Client: The target is a cysteine hydrolase family protein from Faecalibacillus intestinalis.

Target sequence: MKKLLIVVDYQKDFVNGSLGFKEAEDLDEYLASLIDQYHQNKDDVIFTFDTHQNNYLETQEGKNLPIEHCIKNSDGWELYGKVNTAKKEYDICIEKTTFGSLELGNYLKGKAYSQNMLIL

Starting nanobody sequence: QVQLVESGGGLVQPGGRLRLSCAASGFDFRSALMQWYRQSPGTERELVAAILIRSGFTDYGDSVKGRFTISRDNAKTTVYLEMNSLKPEDTATYYCSALRGRDQYWGRGTQVTVSS

A model of the two together, with the target as the first chain:
Amino acid sequence: MKKLLIVVDYQKDFVNGSLGFKEAEDLDEYLASLIDQYHQNKDDVIFTFDTHQNNYLETQEGKNLPIEHCIKNSDGWELYGKVNTAKKEYDICIEKTTFGSLELGNYLKGKAYSQNMLIL
Amino acid sequence: QVQLVESGGGLVQPGGRLRLSCAASGFDFRSALMQWYRQSPGTERELVAAILIRSGFTDYGDSVKGRFTISRDNAKTTVYLEMNSLKPEDTATYYCSALRGRDQYWGRGTQVTVSS
Repeated sequence: MKKLLIVVDYQKDFVNGSLGFKEAEDLDEYLASLIDQYHQNKDDVIFTFDTHQNNYLETQEGKNLPIEHCIKNSDGWELYGKVNTAKKEYDICIEKTTFGSLELGNYLKGKAYSQNMLIL
Repeated sequence: QVQLVESGGGLVQPGGRLRLSCAASGFDFRSALMQWYRQSPGTERELVAAILIRSGFTDYGDSVKGRFTISRDNAKTTVYLEMNSLKPEDTATYYCSALRGRDQYWGRGTQVTVSS
């Protein structure tokens, strides 16, 4: 059976940036190793990206959480550390919107803790 | 040159069925997430169904779950959308999309009209 690894929002702003925390940083080497294993076995890896525009603080989400983060193409938007290095150019990258839930947000919520591995 | 060519749209009565096809070329099909979107005038595009080509893993929008089926034929680099129990609310232009890495490509769309 082919496996699917979904790496959710492992972006610099969530790891060691504006919304970062130590436990997130500690996952870097483990996640990178897991990504390498999935590539070696020819299993699928998907990366999701929380993605905002420069007007974030004016949006509804920005009013609820007034900490700018994951602005598209900023340094904080990119993947963190060794996870970024482990990613292959062909791995699917899905950008999430301000309302969190284009159809993929529903996909991830429905599948976040399924038999296919999901790593945060 | 990436090409996504949709076909199979048309006029059908409520309760009817259609099968849409999307012939894909110009990229590594096996590494793609293939998707069907739809859009009615004045609305945003809505994801209908998706399939990871390598694994065969599928997912569906809530409004079509149980009525629509996405599938693939790797030899023909083609994805299908089998649409059953069609409703007037399913009337839209249906677009094939390919996502590979960070790149997203779109077809021109095919019209589906569900009306008496």

Consultant: All structures and binding effects discussed here are computed, not measured.

Client: After S55N and L99Q, does the binder hold the target more or less avidly?

Consultant: Far less avidly, the predictions suggest, with no reliable pose. Originally, S55 in CDR2 touches the target's K2 and hydrogen-bonds to its D44, while L99 in CDR3 rests against its I92. Asparagine may crowd the first site, or glutamine may be too polar for the second.

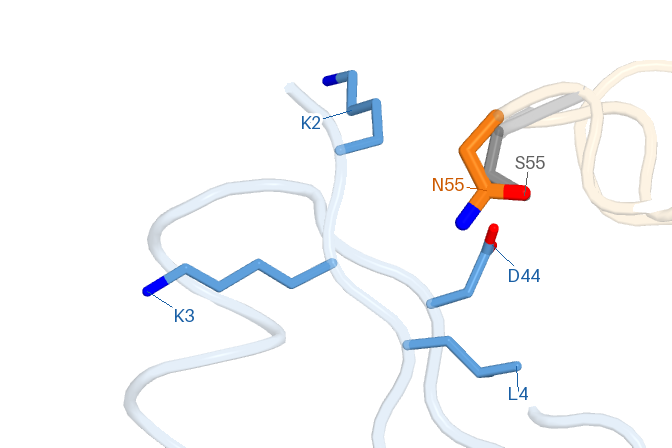
S55N on the earlier pose near target K2, L4 and D44, with the old side chain gray, the new one orange and target residues blue. Throughout, dashed lines are the polar contacts of just the one model drawn; only those that persist from model to model count as bonds in the text.

Client: Is the L33F and F57I variant a downgrade from the starting design?

Consultant: No, a predicted upgrade, and both replacements carry forward. In CDR1, F33 keeps leucine's contact with target I92 and reaches I94. In CDR2, I57 keeps target L4 but gives up Y107 and K111. Binder R100 also gains a salt bridge to target E89. The ring may cover the hydrophobic strand better, though neither replacement is tested alone.

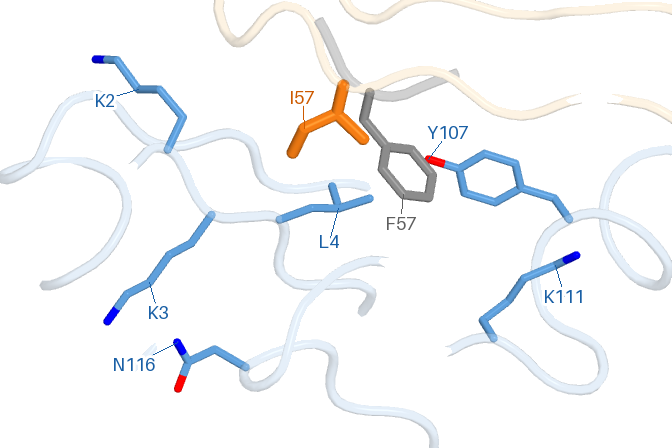
F57I beside target L4, Y107 and K111.

Client: Do I57V and R100S sacrifice binding strength?

Consultant: Yes, predicted strength falls sharply, and no dependable pose emerges. Valine shortens the side chain lying against target L4, and serine removes the CDR3 charge paired with target E89. Either loss could be responsible.

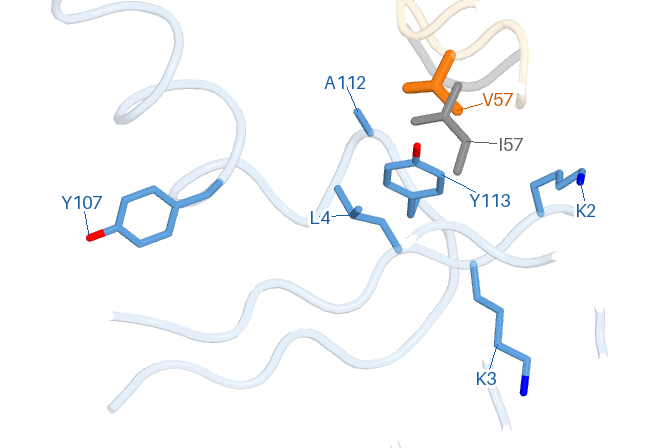
I57V near target K2, L4 and Y107.

Client: With F33Y and D59L, is binding more or less avid?

Consultant: Less avid in the model. Y33 keeps target I92 but loses I94, perhaps because its hydroxyl suits that nonpolar surface poorly. In CDR2, D59 lies against target Y107, whereas L59 finds no consistent partner. Binder R100's salt bridge also disappears, and the blame cannot be divided.

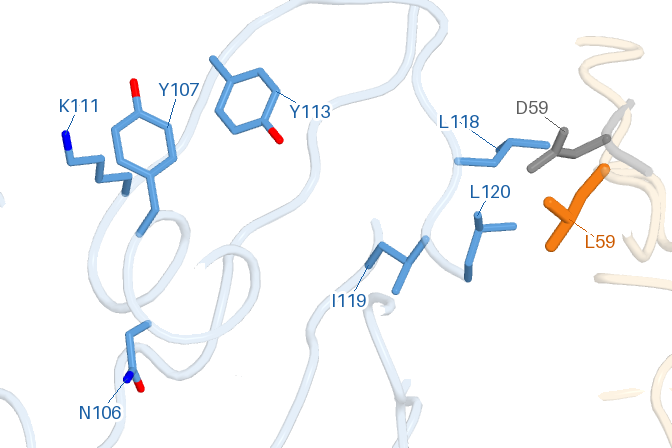
D59L near target Y107, K111 and Y113.

Client: Should L52I count as a downgrade from the best design so far?

Consultant: Yes, a large predicted downgrade, leaving the pose uncertain. L52 in CDR2 nestles against the target's strand residues L4 and I46. Isoleucine is equally large and greasy but branches closer to the backbone, so shape probably matters here.

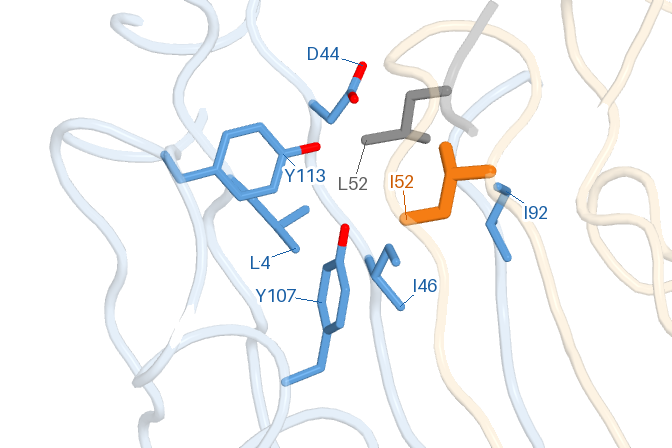
L52I near target L4, D44 and I46.

Client: Does combining D59W and G101F cost binding strength?

Consultant: Yes, a great deal by prediction, with no trustworthy placement. D59 touches target Y107, and G101 in CDR3 makes a backbone-to-backbone hydrogen bond with target C93. Tryptophan may be too bulky, or phenylalanine may obstruct that close backbone approach.

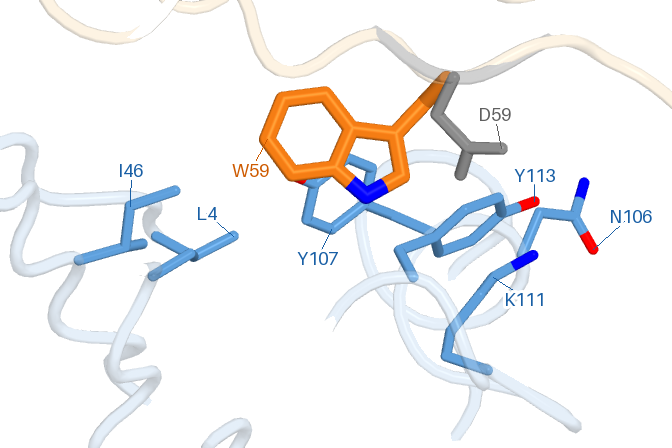
D59W on the earlier pose near target L4, Y107 and K111.

Client: After D59V alone, is the target bound more or less avidly?

Consultant: More avidly, the model says, so this becomes the best design so far. Valine keeps the contact with target Y107, while binder F33 gains target I46 and L108, and framework Y37 meets target G100. Removing a charge beside this largely hydrophobic helix face plausibly lets the binder settle closer.

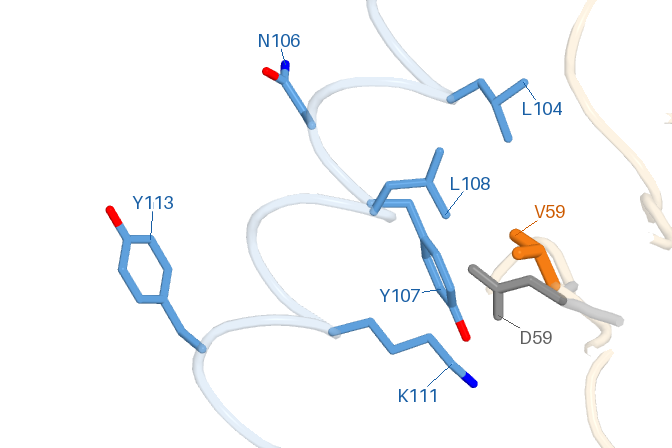
D59V beside target L104, Y107 and L108.

Client: Is R54I a step down?

Consultant: Yes, a steep one in the predictions, with no convincing pose. R54 in CDR2 lies against target D44 and forms a salt bridge with it. Isoleucine cannot pair with that carboxylate, which probably explains the drop.

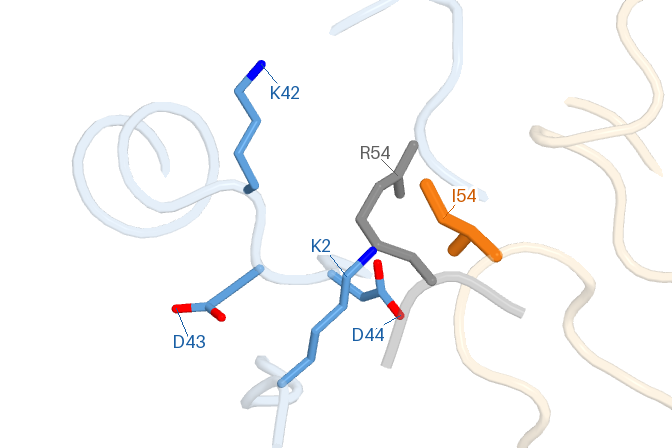
R54I near target K2, K42 and D44.

Client: Does L99D give up binding strength?

Consultant: Yes, computed strength drops heavily and the binder has no clear placement. Leucine offers target I92 a nonpolar partner, whereas aspartate brings a charge that is costly to bury. That fits the earlier glutamine variant, though only this replacement stands alone.

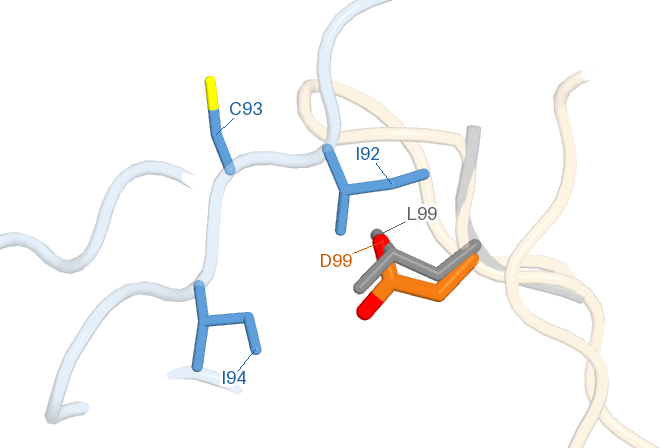
L99D on the earlier pose near target I92, C93 and I94.

Client: Do A50I and S55H make binding more or less avid?

Consultant: Much less avid, as modelled, without a credible pose. A50 in CDR2 only grazes target L104, while S55 hydrogen-bonds to target D44. Both replacements add bulk, and either might push the surfaces apart.

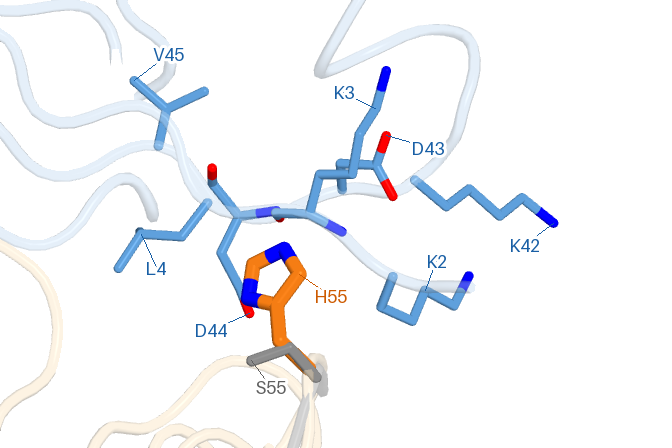
S55H on the earlier pose near target K2, L4 and D44.

Client: Would V59F with R102H be a downgrade?

Consultant: No, a predicted upgrade, and both join the best design so far. F59 extends beyond target Y107 to L4, L108 and K111, although binder F33 loses L108. In CDR3, H102 keeps target W77 and C93, adds F49 and hydrogen-bonds to E95. It also removes arginine's positive charge from beside target K87. Broader packing and less repulsion could both contribute.

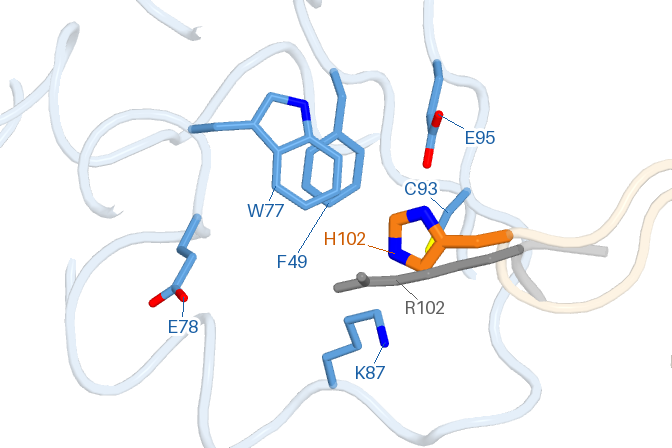
R102H among target F49, W77, K87, C93 and E95.

Client: Do F33I and G101L sacrifice strength?

Consultant: Yes, severely in the predictions, and the pose is unresolved. F33 now spans target I46, I92 and L104, which isoleucine may be too short to cover. G101 hydrogen-bonds to the backbone of target D91 and C93, where leucine could intrude. The effects cannot be separated.

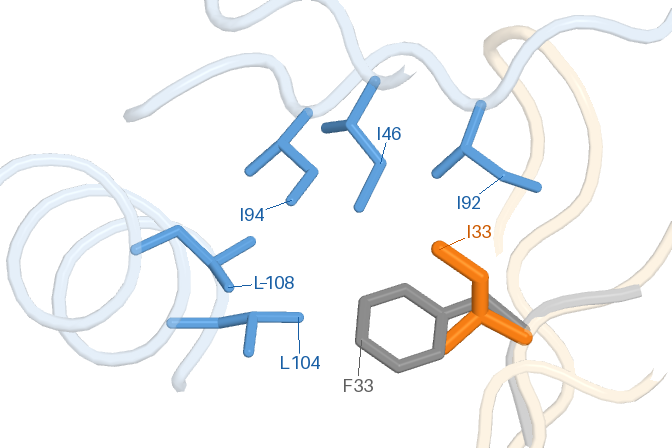
F33I on the earlier pose near target I46, I92 and L104.

Client: After S55N and L99F, is binding more or less avid?

Consultant: Far less avid, the modelling indicates, with no reliable pose. Phenylalanine stays hydrophobic but may not fit against target I92 as leucine does. Asparagine may again disturb the hydrogen bonds to target D44, so the ring cannot be judged separately.

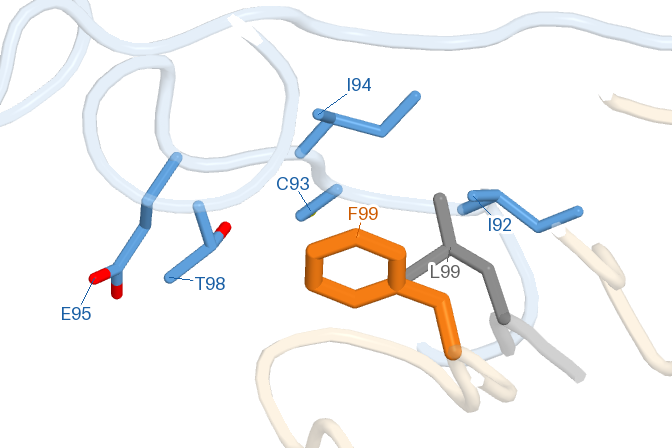
L99F near target I92, C93 and I94.

Client: Is the F33H and F59A variant a downgrade?

Consultant: Yes, a major predicted downgrade, with no firm placement. Histidine brings polarity to the target's I46, I92 and L104 patch, while alanine removes the ring covering its L4, Y107, L108 and K111. Both plausibly erode the hydrophobic center of the interface.

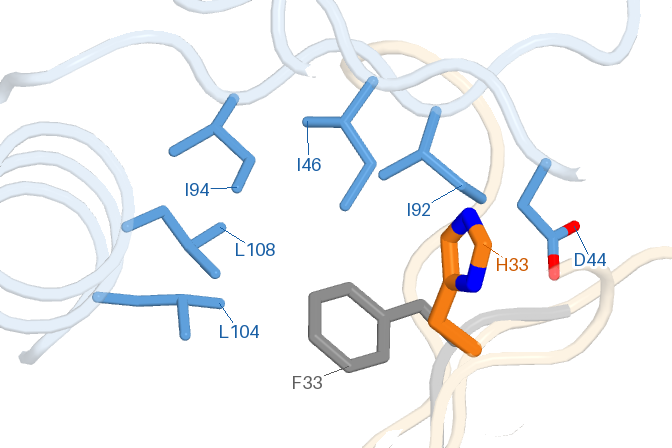
F33H on the earlier pose near target I46, I92 and L104.

Client: Does S31E cost any strength?

Consultant: No, predicted strength is about the same, and the best design so far keeps serine. S31 in CDR1 just brushes target Y90 and I92, while glutamate rests against Y90. Binder F33 loses target I46 and L104, and binder Y37 loses its hydrogen bond to target G100's backbone. The contacts do not clearly explain the even result.

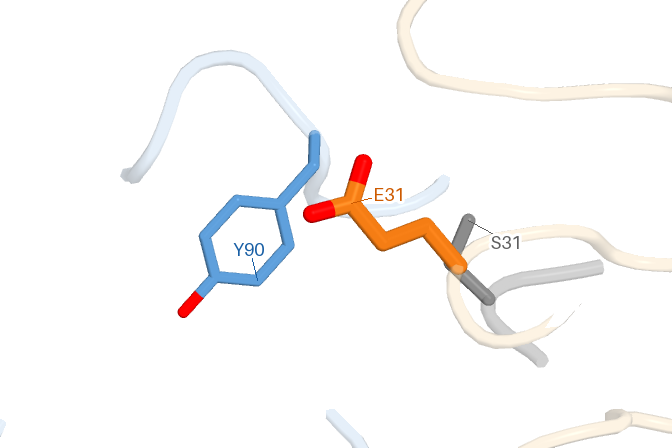
S31E beside target Y90.

Client: With G101R, does the binder hold on more or less avidly?

Consultant: Less avidly, by prediction. Arginine keeps the backbone bond to target C93 and touches E89, but loses the bond to D91. Binder R100 loses its E89 salt bridge and S55 its backbone hydrogen bond with target D44, although binder W106 gains target G100. A side chain here seems to unsettle the loop, consistent with the phenylalanine and leucine variants.

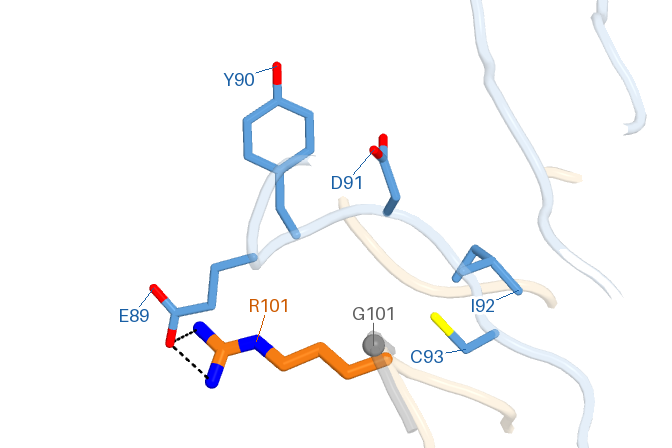
G101R beside target E89, D91 and C93.

Client: Is S55H by itself a downgrade?

Consultant: Yes, a large computed downgrade, and the pose shifts. Histidine still touches target K2 and hydrogen-bonds to D44, and it adds L4, but the backbone hydrogen bond disappears. Binder R54 ends up near the like charge of target K2. Binder F33 trades target I46 and L104 for I94, and framework L47 reaches target F99 while Y37 loses its bond to target G100. The site probably lacks room for the ring.

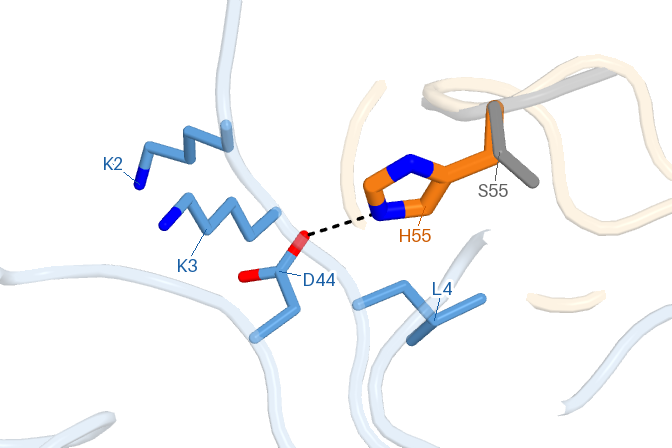
S55H near target K2, L4 and D44, with the old binder laid onto the new pose.

Client: Which design is best overall?

Consultant: The one carrying L33F, F57I, D59F and R102H relative to the start. It is predicted to bind far better, with moderate confidence in the modelled interface.

Final sequence: QVQLVESGGGLVQPGGRLRLSCAASGFDFRSAFMQWYRQSPGTERELVAAILIRSGITFYGDSVKGRFTISRDNAKTTVYLEMNSLKPEDTATYYCSALRGHDQYWGRGTQVTVSS

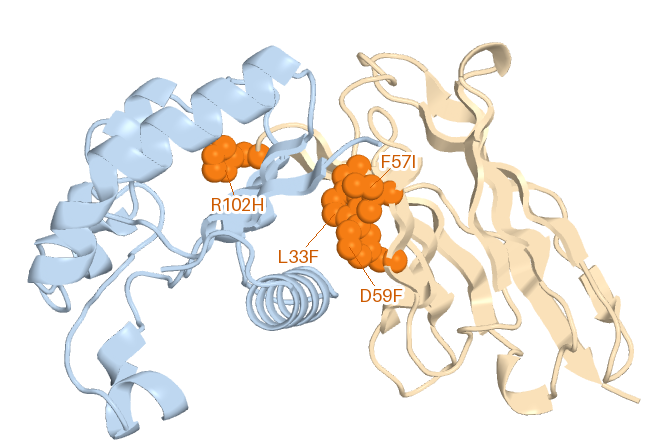
The final complex, with the target pale blue, the binder pale orange and side chains that differ from the start as orange spheres.

Client: What does this target want from a binder?

Consultant: The predictions favor well-fitted hydrophobic side chains over the target's L4, I46, I92, L104, Y107 and L108. On the binder, that means phenylalanine at 33 and 59 and leucine at 52 and 99, though both phenylalanines arrive with a second replacement.

Around that center, they favor a small serine at binder position 55 and arginine at 54, both facing target D44, and glycine at 101 for backbone pairing with target D91 and C93. The best design also uses R100 against target E89, and H102 among target F49, W77 and E95.

They argue against aspartate at binder positions 59 and 99, added bulk at 55 and 101, and losing the charge at 54. Even exchanging leucine for isoleucine at 52 is predicted to be costly, so hydrophobic character needs the shape to match.